Engineer: An isoleucine in a target loop sits among the aromatic rings of a nanobody. The target is a minor capsid protein from Bacillales, possibly just one domain of it.

The target sequence is MLIRPIPRNLLIHEAAYEQFEENGRYGESYLPAVTLKSIRINFEKSFKRAGDTESKSVKALLFFDQKNSSSSGIFEFKEKSKVTFQGVTMQVQRVNPLYSDTLHHYEVELI

The starting nanobody is QWQLVESGGGLVQAGGSLRLSCTASGRTLSKYYMGWYRQTAGNEREWVAYITRTGQTNYADSVKGRFTISRDNAKNTVYLQMNSLKPEDTAVYYCAAFKGGGYYADDPSGVASWGQGTPVTVSS

Structure prediction before any mutation:
Amino acid sequence: MLIRPIPRNLLIHEAAYEQFEENGRYGESYLPAVTLKSIRINFEKSFKRAGDTESKSVKALLFFDQKNSSSSGIFEFKEKSKVTFQGVTMQVQRVNPLYSDTLHHYEVELI
Amino acid sequence: QWQLVESGGGLVQAGGSLRLSCTASGRTLSKYYMGWYRQTAGNEREWVAYITRTGQTNYADSVKGRFTISRDNAKNTVYLQMNSLKPEDTAVYYCAAFKGGGYYADDPSGVASWGQGTPVTVSS
Repeated sequence: MLIRPIPRNLLIHEAAYEQFEENGRYGESYLPAVTLKSIRINFEKSFKRAGDTESKSVKALLFFDQKNSSSSGIFEFKEKSKVTFQGVTMQVQRVNPLYSDTLHHYEVELI
Repeated sequence: QWQLVESGGGLVQAGGSLRLSCTASGRTLSKYYMGWYRQTAGNEREWVAYITRTGQTNYADSVKGRFTISRDNAKNTVYLQMNSLKPEDTAVYYCAAFKGGGYYADDPSGVASWGQGTPVTVSS
């Protein structure tokens, strides 16, 4: 059975994406924001807690389909990048490319 | 001043294929995000595809499924494989090297270097 693209009716979200870039001797910075279009962001209901440490942003999964999703600009999914969706800013914790015969989509873990 | 050099353009019948190549002398392309643009007379350059330093690719909707961008860092070369060509693909094709991400694909201000262009004509 062929793996089909994520259906467009599930890809109804847009978000701002600020790619993390390590700029050598000047430390960490972010590239100008691009808009990720036709993506899916699913929030998880449970939050991670490490003993009374600070609360993190809502944990979520971002789905970017290679065929049906797009970006307003040139970008690369990278850890530590920022995703802002509906006023909530999250950090990319992990980037999971998923393949069939070719790259099918990304599942991006946000915290 | 460094410059990209494209090759592989030409005349081809609709439905045919071409492979464009892009390289530079004296500069290592593996450090750059690389892309292809195309331009018809009287129009702005249109983004076609890009490939990142780690091999992530993206394509304009008009070419998805027909064109494939790739890189061979050992040969210091970037390719655009163009299959199922249509008359609408007729254009001058430019290779581009980007300073980094974060720039709009249709905004060339993030381009560190351009090629001189290679013409592609797709006859019906």

Analyst: That is target Ile74, surrounded by binder Tyr33 from CDR1, Tyr50 from CDR2 and Phe98 from CDR3. Nearby, target Glu76 accepts hydrogen bonds from binder Tyr33, Thr52 and Thr54. Numbering is sequential along each chain, with no antibody scheme. Every structure and binding outcome here is computed rather than measured.

Engineer: Is the variant with T52K, Y103L and A105I predicted to bind less well than the starting design?

Analyst: Yes, it is predicted to bind less well. In CDR2, a long lysine replaces the hydroxyl bonded to target Glu76. In CDR3, Tyr103 bonds through its backbone to target Ile74, and Ala105 grazes the same loop. The variant cannot be placed reliably, so the cause is unclear.

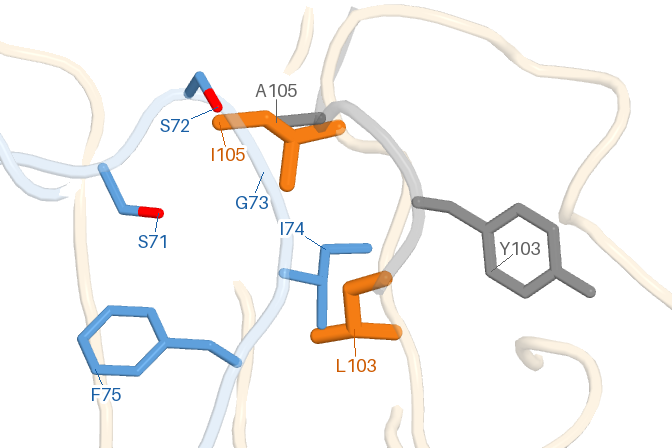
Y103L and A105I overlaid on the earlier pose, with old side chains gray, new ones orange and target Ser71 to Phe75 blue. These views use one predicted model apiece and draw its polar contacts as dashes; some don't hold up in repeat predictions, and the text doesn't count them.

Engineer: Would Q56Y, F98I, G101M and Y104T together mature computed affinity?

Analyst: No, predicted affinity erodes. Binder Gln56 loses the amide that bonds to the backbone of target Phe77, and the rings against target Ile74 and Ser72 disappear, while binder Gly101 gains bulk. Any of these could matter, and no dependable structure separates them.

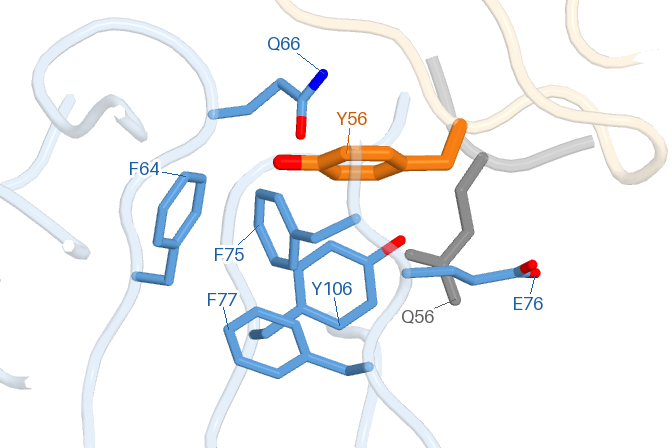
Q56Y beside target Glu76, Phe77 and Tyr106.

Engineer: Would weaker binding be expected with Y50I, T52N and G102F?

Analyst: Yes, weaker binding is predicted. Isoleucine cannot make binder Tyr50's hydrogen bond to the backbone of target Phe75. Asparagine alters a partner of target Glu76, and phenylalanine may crowd the place where binder Gly102 pairs its backbone with target Ile74. These are inferences, since the new arrangement is uncertain.

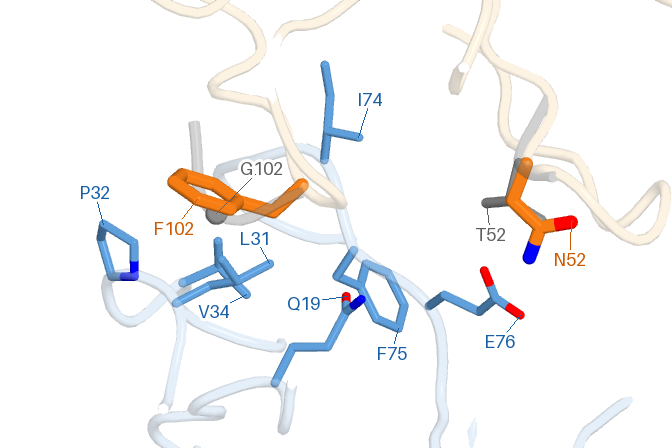
G102F and T52N overlaid on the earlier pose, near target Leu31, Ile74 and Glu76.

Engineer: Is modelled binding diminished in the F98Y variant?

Analyst: No, predicted binding is about the same. Tyrosine retains the ring that binder Phe98 rests against target Ile74, which may explain the tolerance, although its own placement is unsure. Phe98 stays.

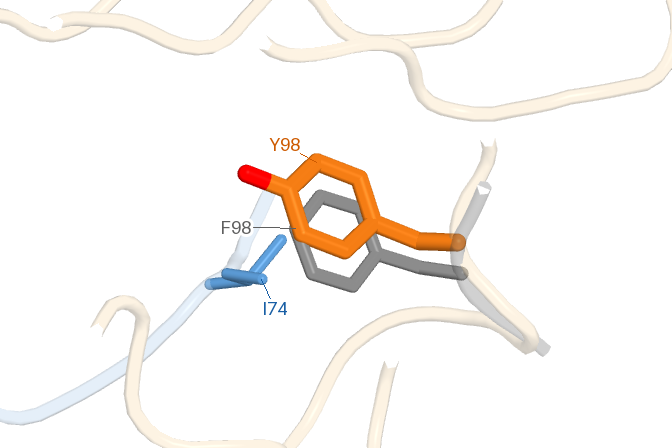
F98Y next to target Ile74.

Engineer: Evaluate Y33R: is it predicted to be a better binder, a worse binder, or equivalent?

Analyst: A worse binder, by prediction. Binder Tyr33 hydrogen-bonds to target Gln19 and Glu76 while its ring covers Ile74. Arginine could in principle pair with the glutamate, but no convincing pose emerges. Opposite charge seems a poor substitute for that ring and hydroxyl.

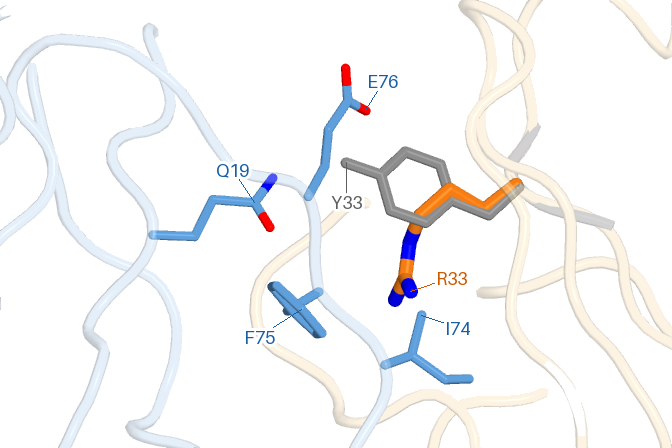
Y33R overlaid on the earlier pose, among target Gln19, Ile74 and Glu76.

Engineer: Is the variant with T54S, F98D, Y103P and V111A expected to bind less well?

Analyst: Yes, less well in the prediction. Aspartate would put a charge against hydrophobic target Ile74, and proline constrains a stretch of binder backbone that bonds to that residue. Serine keeps a hydroxyl for target Glu76, and binder Val111 has no persistent contact. F98D and Y103P are plausible causes, but there is no trustworthy structure to check.

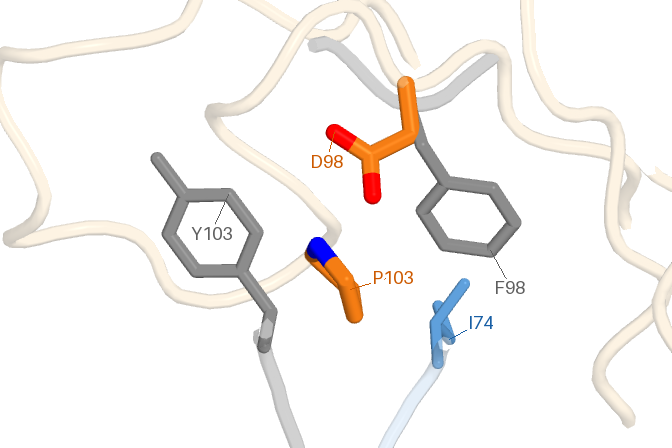
Y103P and F98D overlaid on the earlier pose, around target Ile74.

Engineer: Would Y104H be predicted to be an affinity-maturing substitution?

Analyst: Yes, it matures predicted affinity. Tyr104 in CDR3 simply leans on target Ser72. Histidine keeps that contact and adds a hydrogen bond to the serine's backbone, so a smaller ring with polar nitrogens appears to suit this loop. This becomes the best design so far.

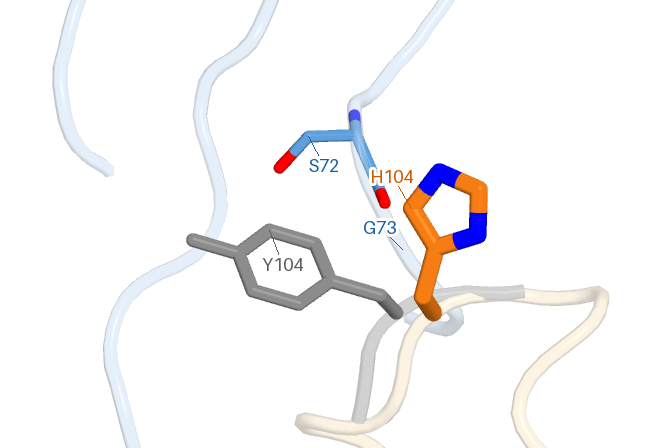
Y104H beside target Ser72 and Gly73.

Engineer: Would one expect Y50E, K99Y and Y103G to weaken that design?

Analyst: Yes, far weaker binding is predicted. Glutamate replaces the ring on target Ile74 with a negative charge, in a site that already holds target Glu76. Glycine may loosen the CDR3 backbone bonded to Ile74, while binder Lys99 has no stable contact to lose. The new contacts are unresolved.

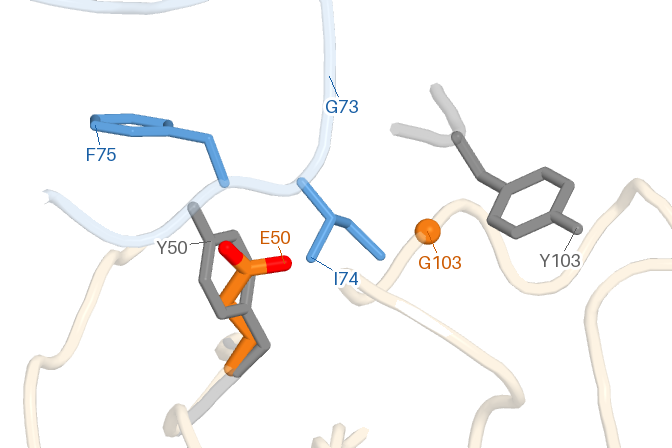
Y50E and Y103G overlaid on the earlier pose, by target Gly73, Ile74 and Phe75.

Engineer: Is computed binding diminished with T54S, N58G, K99R and H104W?

Analyst: Yes, predicted binding is greatly diminished. Bulky tryptophan may not reproduce binder His104's bond to target Ser72. Binder Asn58 only brushes target Phe64, Gln66 and Phe75, but glycine there could make CDR2 more flexible. The other substitutions are conservative. Without a settled pose, none can be singled out.

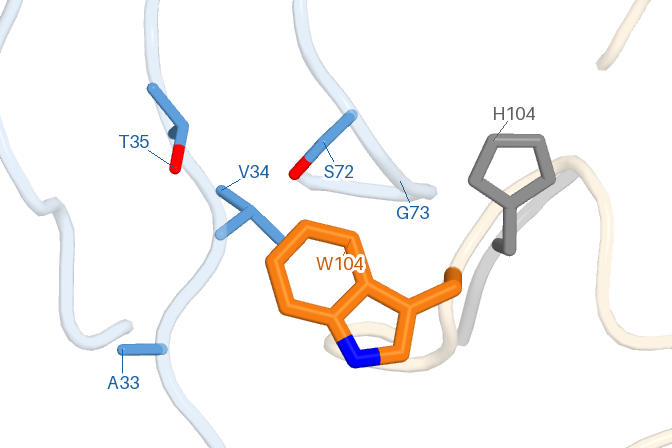
H104W near target Ala33, Val34 and Ser72.

Engineer: How do T57Y, G100A and A105L fare: better, worse, or equivalent?

Analyst: They give a far better predicted binder. In CDR2, Tyr57 keeps the backbone bond to target Gln66 and reaches target Leu103 with its ring. In CDR3, Ala100 meets target Leu31, where glycine merely skimmed Ile74. Binder Leu105 lies against target Ser72 and Gly73, which alanine hardly reached, and pairs its backbone with Ser72.

The added packing probably outweighs the loss of binder Tyr33's bond to target Glu76 and binder His104's packing on Ser72. The substitutions share the credit, and all are carried forward.

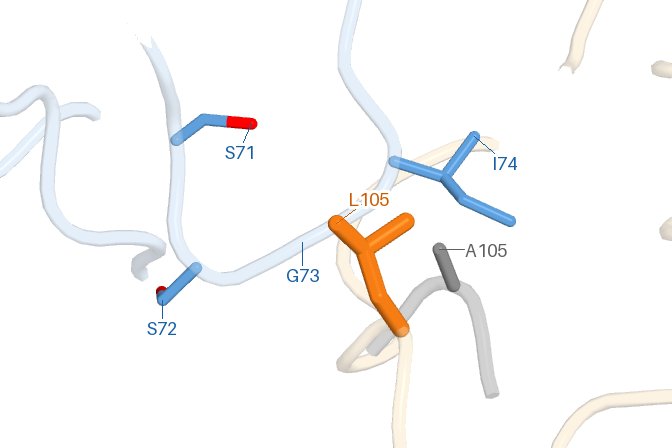
A105L along target Ser71 to Ile74.

Engineer: Is the variant with Y50D, T54N, A100L and Y103H expected to bind less well than the best design so far?

Analyst: Yes, far less well by prediction, and its position is uncertain. Aspartate removes the ring against target Ile74, asparagine replaces a hydroxyl bonded to target Glu76, and leucine may be too large beside target Leu31. Binder residue 103 bonds through its backbone, so histidine's effect is harder to judge.

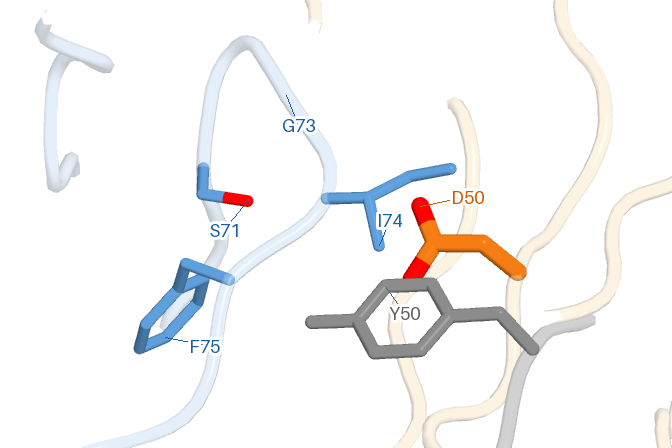
Y50D near target Ile74 and Phe75.

Engineer: Would Q56V mature predicted affinity?

Analyst: No, computed affinity erodes sharply. Gln56 in CDR2 lies against target Glu76 and Tyr106 and bonds to the backbone of Phe77. No reliable pose results, but short, branched valine presumably lacks both the reach and the polar tip for that role.

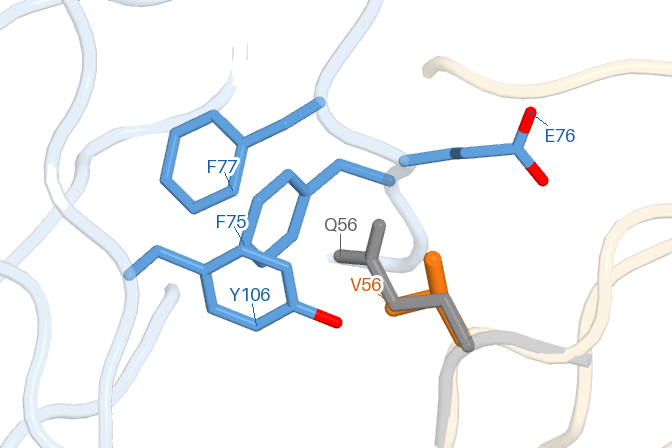
Q56V overlaid on the earlier pose, beside target Glu76, Phe77 and Tyr106.

Engineer: Would weaker binding be expected from Q56R?

Analyst: Yes, much weaker binding is predicted. Arginine still touches target Glu76 but forms no salt bridge, and the contacts with target Phe77 and Tyr106 vanish. Neighbouring binder Tyr57 also leaves target Leu103. Taken with valine, this suggests that glutamine's particular fit matters more than length or charge.

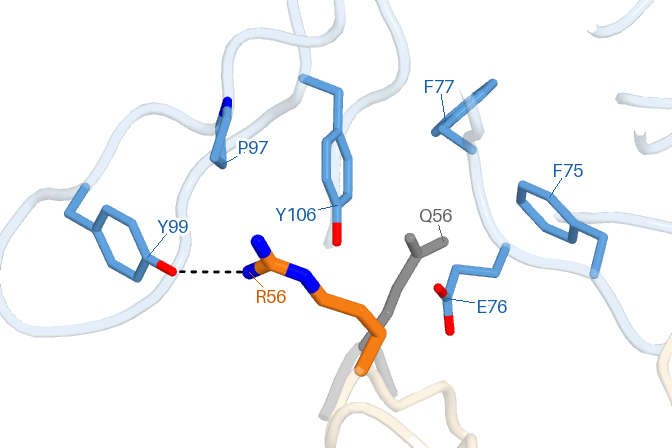
Q56R among target Glu76, Phe77 and Tyr106.

Engineer: Is predicted binding diminished in the Y50N variant?

Analyst: Yes, modelled binding falls steeply. Asparagine still contacts target Ile74 but loses the bond to the backbone of Phe75. This variant isolates binder position 50 and suggests that a polar group needs tyrosine's long, rigid ring to deliver it.

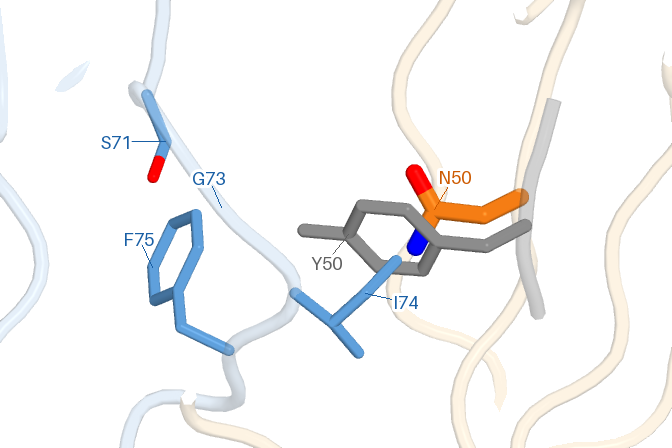
Y50N beside target Ile74 and Phe75.

Engineer: Evaluate Y50V, Y57L and L105W: better, worse, or equivalent?

Analyst: A far worse binder is predicted. Binder Val50 touches target Ile74 without bonding to Phe75. Binder Leu57 keeps its backbone bond to target Gln66 but misses target Leu103, and binder Gln56 comes away from target Glu76. Tryptophan adds a bond to target Ser71's backbone and packing against Ile74, apparently too little to offset the CDR2 losses.

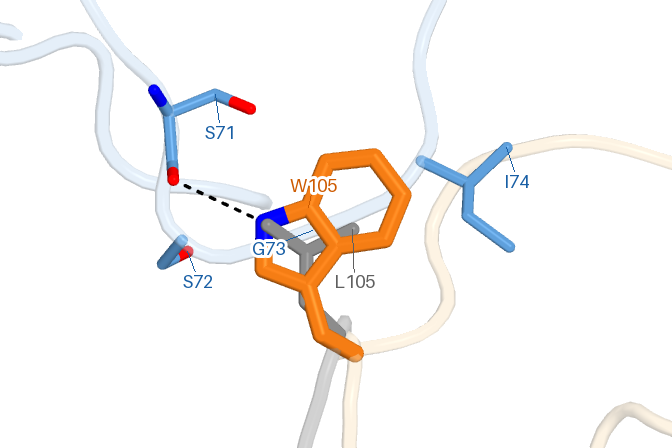
L105W along target Ser71 to Ile74.

Engineer: Is the variant with T54S, K99R, Y103V and L105F expected to bind less well?

Analyst: No, it is predicted to bind better. Binder Phe105 keeps leucine's contacts and extends onto target Ile74. Binder Ser54 gives up packing on target Glu76 but retains the hydrogen bond, Val103 preserves the backbone bond to target Ile74, and Arg99, like lysine, makes no lasting contact.

Elsewhere, binder Tyr33 regains its bond to target Glu76, binder Tyr50 settles against target Phe75, and binder His104 switches its bond from the backbone of target Ser72 to that of Ala33. The new ring plausibly helps, though nothing isolates it. The whole set is kept, including T54S and K99R, which earlier appeared in a losing combination.

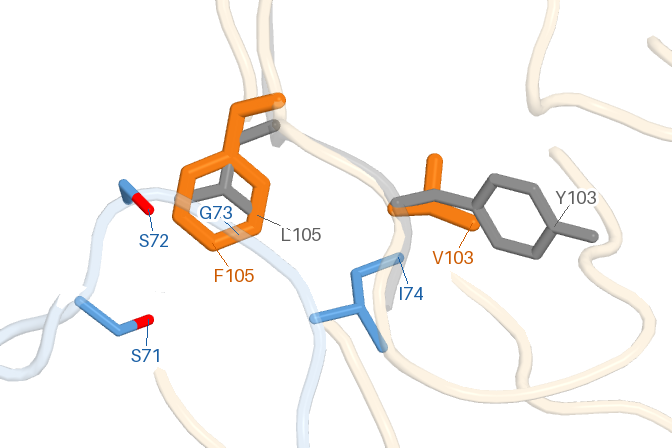
L105F and Y103V beside target Ser72, Gly73 and Ile74.

Engineer: Would Y50V, S54N and G101V be expected to mature affinity?

Analyst: No, predicted affinity drops greatly, and the nanobody adopts a different pose. Binder residues 50 and 54 abandon target Phe75 and Glu76 and only graze target Leu98 and Ile3. Binder Val101 rests on target Leu61 and Phe63, whereas glycine lay near Leu31 and Ile74. Lost CDR2 bonds or added CDR3 bulk could drive the move.

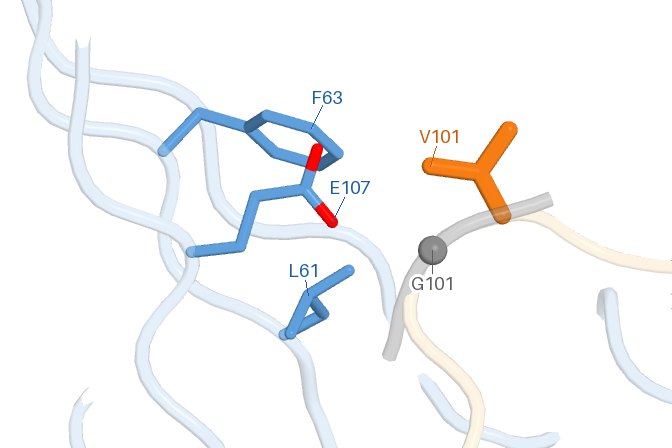
G101V near target Leu61 and Phe63, with the old binder overlaid on the new pose.

Engineer: Would weaker binding be expected with Y50E, Y57A and F105L?

Analyst: Yes, far weaker binding is predicted. Each removes a binder ring: Tyr50 from target Ile74 and Phe75, Tyr57 from target Leu103, and Phe105 from target Ser72 through Ile74. Lost packing and an ill-placed charge are likely reasons, though the variant has no well-defined pose.

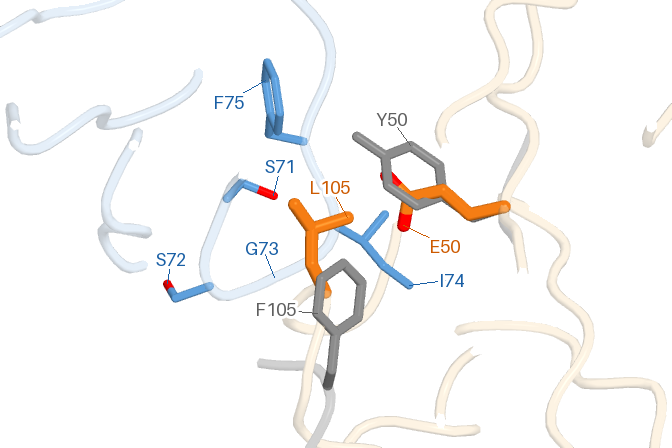
F105L and Y50E overlaid on the earlier pose, along target Ser71 to Phe75.

Engineer: Which design is best overall?

Analyst: The one carrying T54S, T57Y, K99R, G100A, Y103V, Y104H and A105F. It is predicted to bind far better than the start, with a confidently modelled interface.

Its sequence is QWQLVESGGGLVQAGGSLRLSCTASGRTLSKYYMGWYRQTAGNEREWVAYITRSGQYNYADSVKGRFTISRDNAKNTVYLQMNSLKPEDTAVYYCAAFRAGGVHFDDPSGVASWGQGTPVTVSS

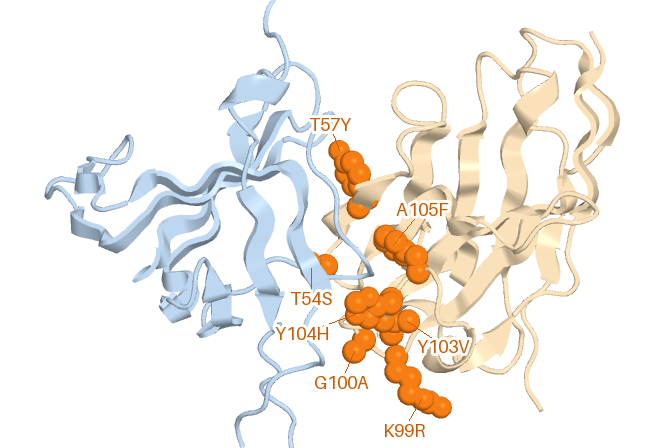
The final complex, with the target pale blue, the binder pale orange and side chains that differ from the start as orange spheres.

Engineer: What does this target want from a binder?

Analyst: The predictions favor aromatic cover for target Ile74, supplied by binder Tyr33, Tyr50, Phe98 and Phe105, and hydroxyls around target Glu76, supplied by binder Tyr33, Thr52 and Ser54. They also favor side chains that reach the target's backbone, as Tyr50 does at Phe75 and Gln56 at Phe77. Single substitutions give the clearest support for binder Tyr33, Tyr50, Gln56 and His104.

In CDR3, they favor backbone bonds from positions 102, 103 and 105 to the target loop, with room for a different side chain at 103. Around this core, binder Tyr57 and Ala100 cover target leucines, binder Arg53 pairs with target Glu21, and framework Lys64 bonds to the backbone of target Gln66, Lys67 and Ser69.

They disfavor trading binder Tyr33 or Gln56 for arginine, despite the nearby glutamate, and shortening Gln56 to valine. Every variant that replaces binder Tyr50, whether with an aliphatic, polar or acidic side chain, is predicted to bind less well.